# Reading a nanobody interface, side chain by side chain

The starting design was a nanobody (VHH) modelled against an aryl-sulfate sulfotransferase from Alphaproteobacteria, possibly just one domain of that protein.

Target: MRKRSISIKGHRTSILLEPEFWTALDDAARRRGVSLPLLIAEIDQARMKSAPAPGLASALRVFALAELNPSGARLEP

Starting nanobody: QVQLQESGGGLVQPGGSLRLSCAASGRSISDQNVSWFRQAPGKEREFVAVAGGGSRRPFYADSVQGRFTVSRDDAKNTVYLQMNSLKPEDTAVYYCAIIKRTTVLTYKAYWGQGTQVTVSA

Here is the predicted structure of the unmutated complex.
Amino acid sequence: MRKRSISIKGHRTSILLEPEFWTALDDAARRRGVSLPLLIAEIDQARMKSAPAPGLASALRVFALAELNPSGARLEP
Amino acid sequence: QVQLQESGGGLVQPGGSLRLSCAASGRSISDQNVSWFRQAPGKEREFVAVAGGGSRRPFYADSVQGRFTVSRDDAKNTVYLQMNSLKPEDTAVYYCAIIKRTTVLTYKAYWGQGTQVTVSA
């Protein structure tokens, strides 16, 4: 696992993820034209709308897994 | 709509091996990444491994790296998790899932129903 310190709302947070997930998150932020800290802050806010809310690292992994699954792949609605 | 069903769980002693299957129906999954998760009692579901579709490379949680291996049989529309050197800490319900993005911050997950793995002396 790799630890990175990310600033969320002016507070530094240490996050520990597998390298493949960090790569997916960096790429996702680049594709969206936003900084990685901004993307993570948005995911952090979104996860808090669930009951119970998943942990931040867990929410980031699922987001990254969704990003790693090609958008051209077809599943029936 | 894709439907996923896990099988192959059971009771095994520490150091033993099991192979789990994740059989898909309704759609071909050959181009889909299939993820394995597990959930022990009282804990949140945790990532285990990804079986890459379309020749994409697999990857693993650190806790299982070197002990677990994923594989695919696309002709059978099935993904496997080979679990070796099992430890009591591997005891959990194991799920396979396909997770796809729906919006910028949202996703849809197609979960199997789970298969119990128990590792105990």

Numbering runs sequentially along each chain, without an antibody scheme. Every structure here was predicted, and every effect was computed from the predicted interface, not measured.

The nanobody sat along a target helix bearing Val62, Leu65 and Ala66, which it covered with framework residues Phe37 and Phe47 and CDR3 residues Ile99 and Tyr107. Its CDR1 hydrogen-bonded to the target's Asn69, just beyond that helix, while Phe59 in CDR2 lay against the target's Glu20, Phe21 and Leu68. Several binder side chains gathered around Leu75 in the target's tail.

Each variant was built on, and compared with, the best design so far, called the template.

## 1. Positions 31, 33 and 99

Arginine in place of Asp31, aspartate in place of Asn33 and leucine in place of Ile99 gave a large predicted loss. Asn33 and Ile99 had both hydrogen-bonded to the target's Asn69, whereas Asp31 only grazed the target. The variant could not be placed reliably, so the responsible substitution was unclear.

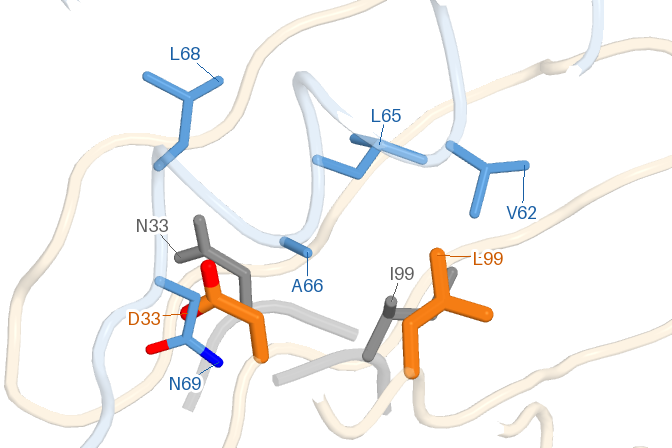
Leucine at 99 and aspartate at 33 near target Val62, Leu65 and Asn69, with old side chains gray, new ones orange and target residues blue. These views use one predicted model apiece and draw its polar contacts as dashes; the discussion ignores those that don't recur across predictions.

## 2. Positions 59, 104 and 105

With glycine in place of Phe59, serine in place of Val104 and phenylalanine in place of Leu105, the nanobody was a much poorer predicted binder. No dependable binding mode emerged. Glycine removed the ring that had covered the target's Phe21, and serine shrank the side chain against its Arg32. Either change might have hurt, as might the extra bulk beside its Glu42.

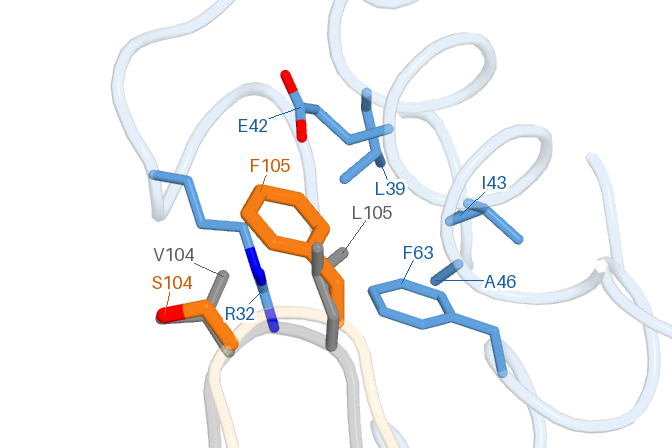
Phenylalanine at 105 and serine at 104 near target Arg32, Glu42 and Ile43.

## 3. Positions 32, 103 and 107

Tyrosine in place of Gln32, with proline in place of both Thr103 and Tyr107, was predicted to be advantageous. Position 32 traded a hydrogen bond to the target's Asn69 and contact with Leu75 for packing against Ser71. Pro107 reached the target's Phe63 and Ala66 as well as Val62, where tyrosine had met only Val62. Position 103 made no lasting contact either way.

The prolines may have stiffened CDR3, though no single substitution could be credited. All three entered the template.

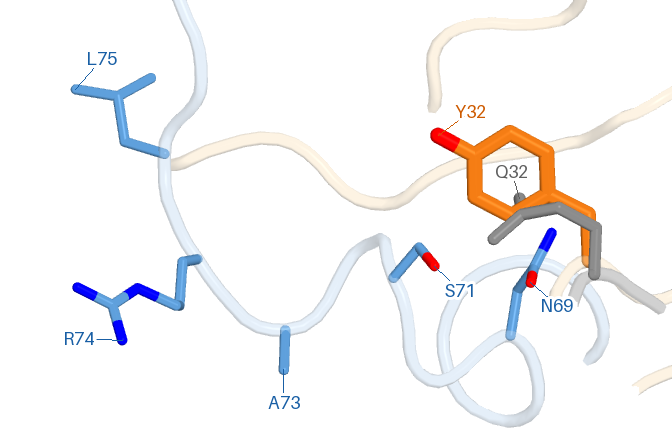
Tyrosine in place of Gln32 near target Asn69, Ser71 and Leu75.

## 4. Positions 32, 59 and 99

Arginine in place of Tyr32, proline in place of Phe59 and phenylalanine in place of Ile99 produced a large predicted loss. Arg32 of the binder hardly reached the target, and Pro59 kept the target's Glu20 and Phe21 but let go of Leu68. Phe99 retained isoleucine's partners, although binder Phe37 slipped off the target's Val62. The cost may have been spread over several sites.

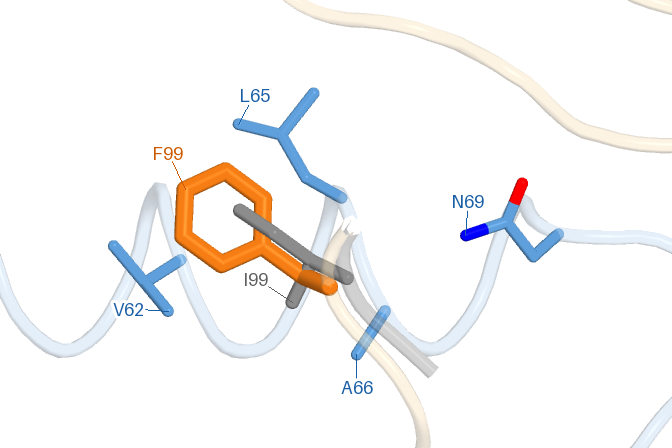
Phenylalanine in place of Ile99 near target Val62, Leu65, Ala66 and Asn69.

## 5. Position 105

Isoleucine in place of Leu105 made a better predicted binder. Leucine had rested against the target's Glu42 and Phe63, and isoleucine kept both while adding Ile43. The two side chains are isomers, so branching closer to the backbone probably fitted this largely hydrophobic patch better. Ile105 was carried forward.

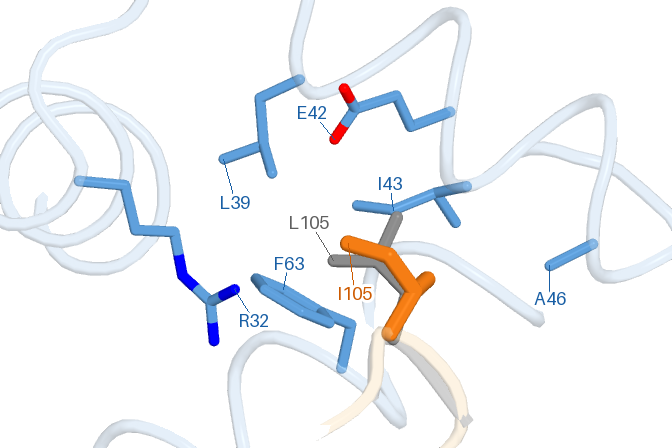
Isoleucine in place of Leu105 near target Glu42, Ile43 and Phe63.

## 6. Position 31

Threonine in place of Asp31 was predicted to be tolerated. Both residues merely brushed the target's Pro70, so removing the charge had little to disturb in this pose. The template kept aspartate.

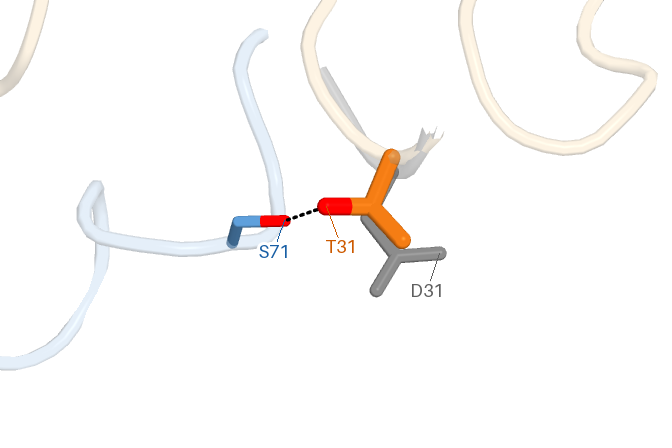
Threonine in place of Asp31 near target Ser71.

## 7. Positions 32, 100 and 107

A large predicted loss followed phenylalanine in place of Tyr32, glutamate in place of Lys100 and leucine in place of Pro107. Phe32 still lay along the target's tail, and Leu107 met the same helix residues as proline. Glu100 stayed against the target's Leu75 but lacked lysine's hydrogen bond to the Ala73 backbone. The charge reversal or a more flexible CDR3 could have contributed, but the contacts did little to explain so steep a drop.

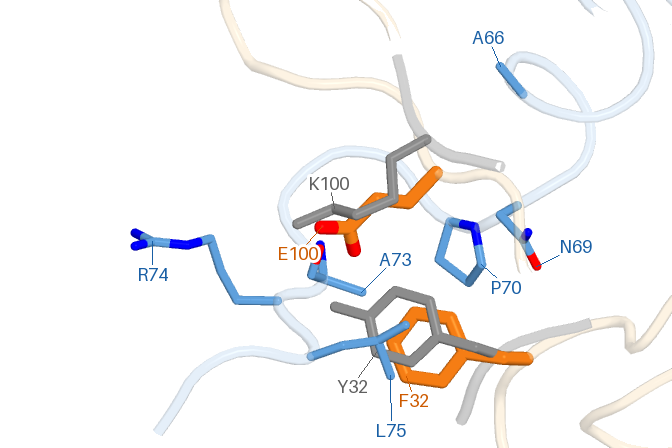
Phenylalanine at 32 and glutamate at 100 near target Asn69, Ala73 and Leu75.

## 8. Position 33

Threonine in place of Asn33 was predicted to be damaging. Asparagine had bonded to the target's Leu68 backbone and, through its own backbone, to Asn69. Threonine turned to the target's Leu65 instead, and binder Ile99 also lost its hydrogen bond to Asn69. The branched side chain seemed to unsettle the backbone bonding around that target residue.

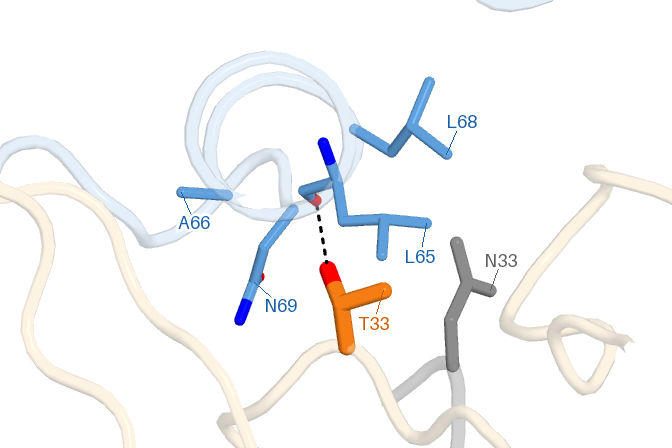
Threonine in place of Asn33 near target Leu65, Leu68 and Asn69.

## 9. Position 99

Arginine in place of Ile99 yielded a far poorer predicted binder, with no trustworthy pose. Isoleucine had covered the target's Val62, Leu65 and Ala66. A long, charged side chain would probably be hard to bury against that nonpolar surface.

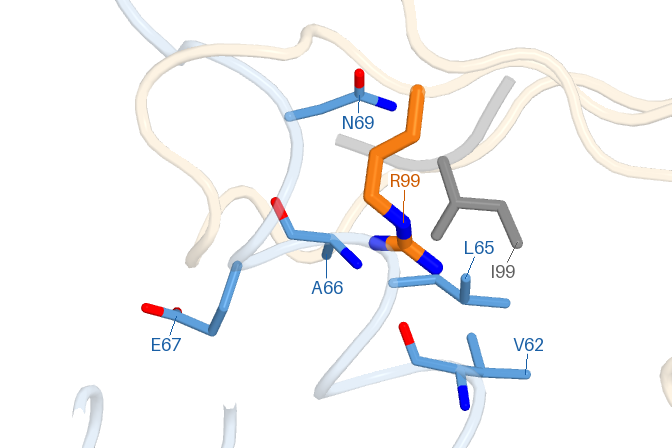
Arginine in place of Ile99, overlaid on the template's pose, near target Val62, Leu65 and Ala66.

## 10. Positions 32, 33 and 101

Leucine in place of Tyr32, alanine in place of Asn33 and proline in place of Arg101 left predicted binding about the same. Leu32 met the target's Asn69 and Leu75, and Ala33 preserved the backbone bond to Asn69 that threonine had lost. Pro101 gave up a salt bridge to the target's Glu67 but also removed a positive charge near its Arg31. These effects may have cancelled, and the template stood.

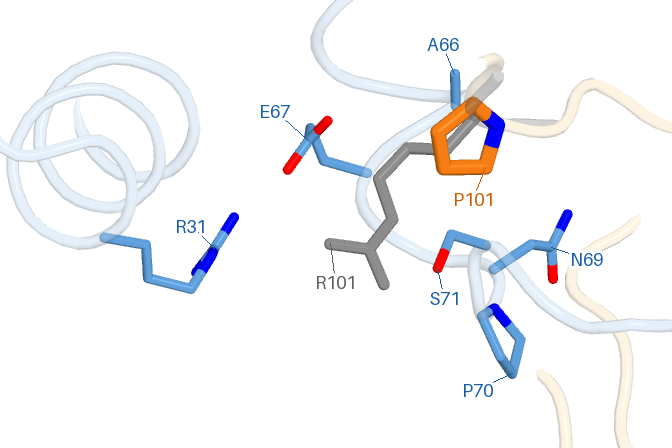
Proline in place of Arg101 near target Arg31, Ala66, Glu67 and Ser71.

## 11. Position 100

Valine in place of Lys100 brought a large predicted gain. Lysine had reached the target's Ala73 backbone and Leu75, whereas valine nestled against Gly72.

The wider change lay along the target's tail. Binder Val2 formed a backbone-to-backbone hydrogen bond with Leu75, binder Asp31 made a salt bridge with Arg74, and binder Tyr32 bonded to the Ser71 backbone. The binder's Arg101 lost both its bridge to the target's Glu67 and its unfavorable proximity to Arg31. A compact, uncharged side chain apparently let the tail settle against the nanobody, and Val100 joined the template.

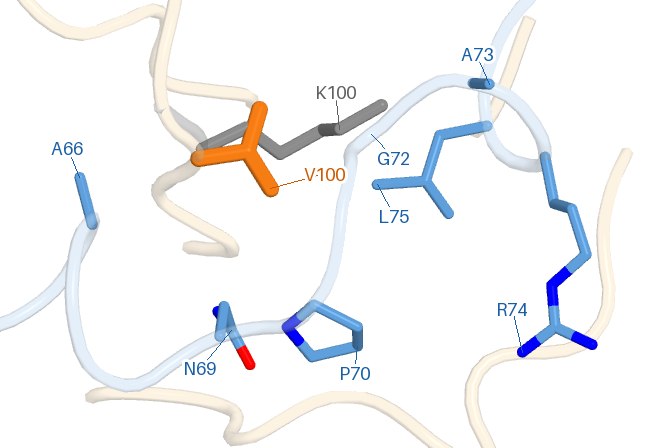
Valine in place of Lys100 near target Gly72, Ala73 and Leu75.

## 12. Position 32

Leucine in place of Tyr32 resulted in a predicted loss. Tyrosine had spanned the target's Asn69, Pro70, Ser71 and Leu75, while leucine made only glancing contact. The tail's bonds to binder Val2, Arg27 and Asp31 also disappeared. Leucine had been tolerated in variant 10, alongside other substitutions, which suggested that tyrosine mattered more once the tail had rearranged.

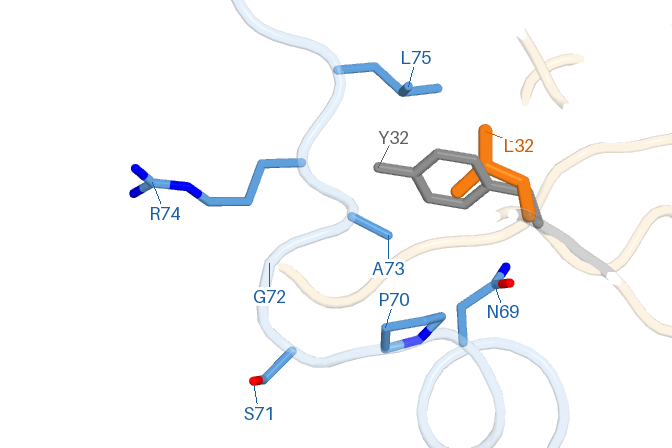
Leucine in place of Tyr32 near target Asn69, Pro70, Ser71 and Leu75.

## 13. Position 106

Glutamate in place of Thr106 was predicted to be neutral. Threonine had scarcely met the target's Ala46, while glutamate packed against it and formed a salt bridge with Lys49. Ion pairs at an interface's edge compete with water, which may explain the lack of benefit. Threonine stayed.

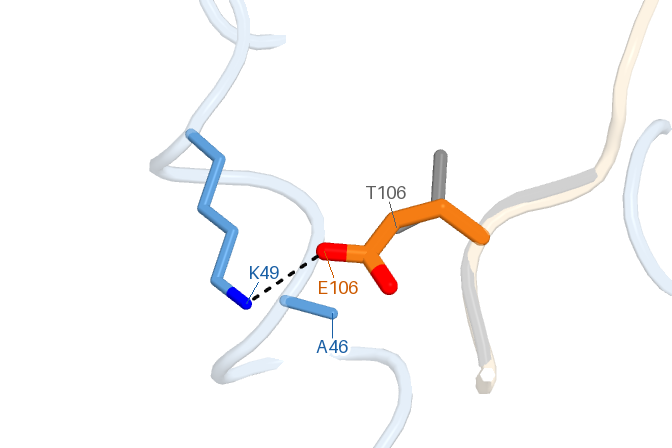
Glutamate in place of Thr106 near target Ala46 and Lys49.

## 14. Position 35

Aspartate in place of Ser35 was predicted to be severely damaging, and the complex could not be modelled with confidence. Serine had sat just within reach of the target's Leu65. A carboxylate there would likely be cut off from water beside a hydrophobic side chain.

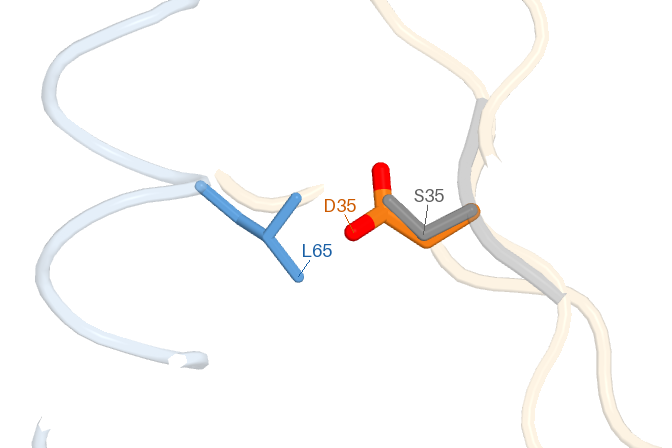
Aspartate in place of Ser35, overlaid on the template's pose, near target Leu65.

## 15. Position 110

With phenylalanine in place of Tyr110, predicted binding hardly moved. The ring still lay against the target's Leu75. The hydroxyl's bond to the target's Glu76 was gone, but binder Lys108 formed a salt bridge there, perhaps compensating. The template retained tyrosine.

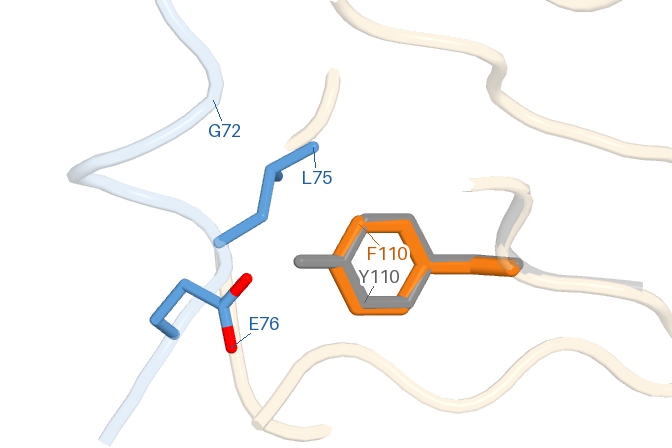
Phenylalanine in place of Tyr110 near target Leu75 and Glu76.

## 16. Position 32

Isoleucine in place of Tyr32 made a poorer predicted binder. Like leucine, it only skimmed the target's Asn69 and Leu75, and the same tail bonds to binder Val2, Arg27 and Asp31 were lost. Hydrophobicity alone did not seem to replace tyrosine's broad ring and its bond to the target's Ser71.

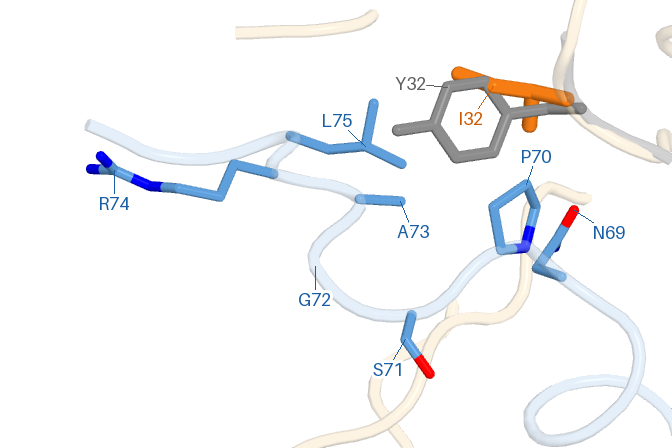
Isoleucine in place of Tyr32 near target Asn69, Ser71 and Leu75.

## 17. Position 99

Phenylalanine in place of Ile99, this time alone, led to a predicted loss. It kept the packing against the target's Val62, Leu65 and Ala66 and the backbone bond to Asn69. Farther away, however, binder Val2 released the target's Leu75 and binder Arg27 changed its hold on the tail. The larger ring may have nudged the whole nanobody.

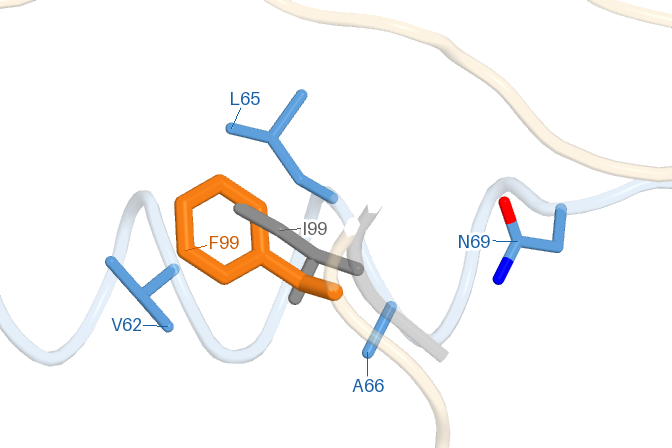
Phenylalanine in place of Ile99 near target Val62, Leu65, Ala66 and Asn69.

## 18. Position 35

Alanine in place of Ser35 was predicted to be tolerated. It packed against the target's Leu65 more fully than serine had, while binder Phe47 lost that contact and picked up the target's Glu18. Together with the aspartate result, this suggested a site suited to small, uncharged residues. Serine remained.

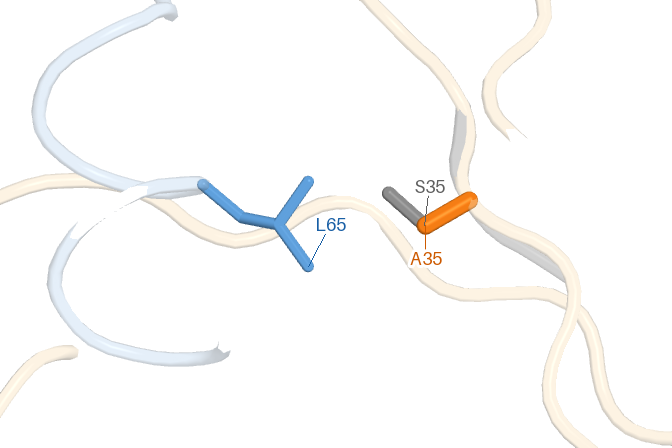
Alanine in place of Ser35 near target Leu65.

## 19. Position 100

Leucine in place of Val100 was predicted to be damaging. Valine had touched the target's Gly72, whereas leucine reached Asn69 and Leu75. Binder Val2 lost its backbone bond to Leu75, and binder Tyr32 lost its bond to Ser71. Like lysine and glutamate, the longer side chain leaned on Leu75, probably obstructing the tail arrangement that valine allowed.

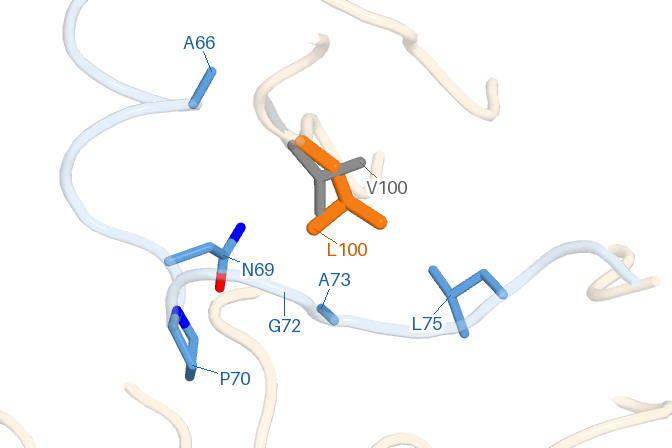
Leucine in place of Val100 near target Asn69, Gly72 and Leu75.

## The final design

Variant 11 was the best overall, a far better predicted binder than the start, with a confidently modelled interface. It carried tyrosine at 32, valine at 100, isoleucine at 105 and prolines at 103 and 107.

Final nanobody: QVQLQESGGGLVQPGGSLRLSCAASGRSISDYNVSWFRQAPGKEREFVAVAGGGSRRPFYADSVQGRFTVSRDDAKNTVYLQMNSLKPEDTAVYYCAIIVRTPVITPKAYWGQGTQVTVSA

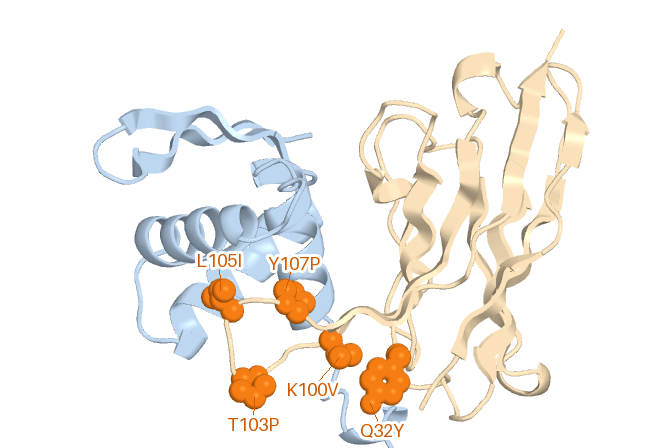
The final complex, with the target pale blue, the binder pale orange and side chains that differ from the start shown as orange spheres.

## What this target wants

The predictions favored nonpolar cover for the target's Val62, Phe63, Leu65 and Ala66, supplied by binder Phe37, Phe47, Ile99 and Pro107. Isoleucine was preferred at binder position 99 over phenylalanine or arginine, and at 105, beside the target's Ile43, over leucine. Binder Phe59 covered the target's Phe21 and Leu68, although its contribution, like those of the prolines, was never isolated.

Beyond the helix, the models favored backbone hydrogen bonds from binder positions 33 and 99 to the target's Asn69. Tyrosine at 32 and a compact valine at 100 went with the best hold on the target's tail, where binder Val2, Arg27, Asp31 and Tyr110 engaged the stretch from Arg74 to Glu76.

The predictions argued against charge at binder positions 35 and 99, threonine at 33, longer side chains at 100 and, with Val100 present, leucine or isoleucine at 32. An added salt bridge at the rim brought no predicted gain, while the clearest single-substitution improvements came from hydrophobic side chains of suitable size and shape.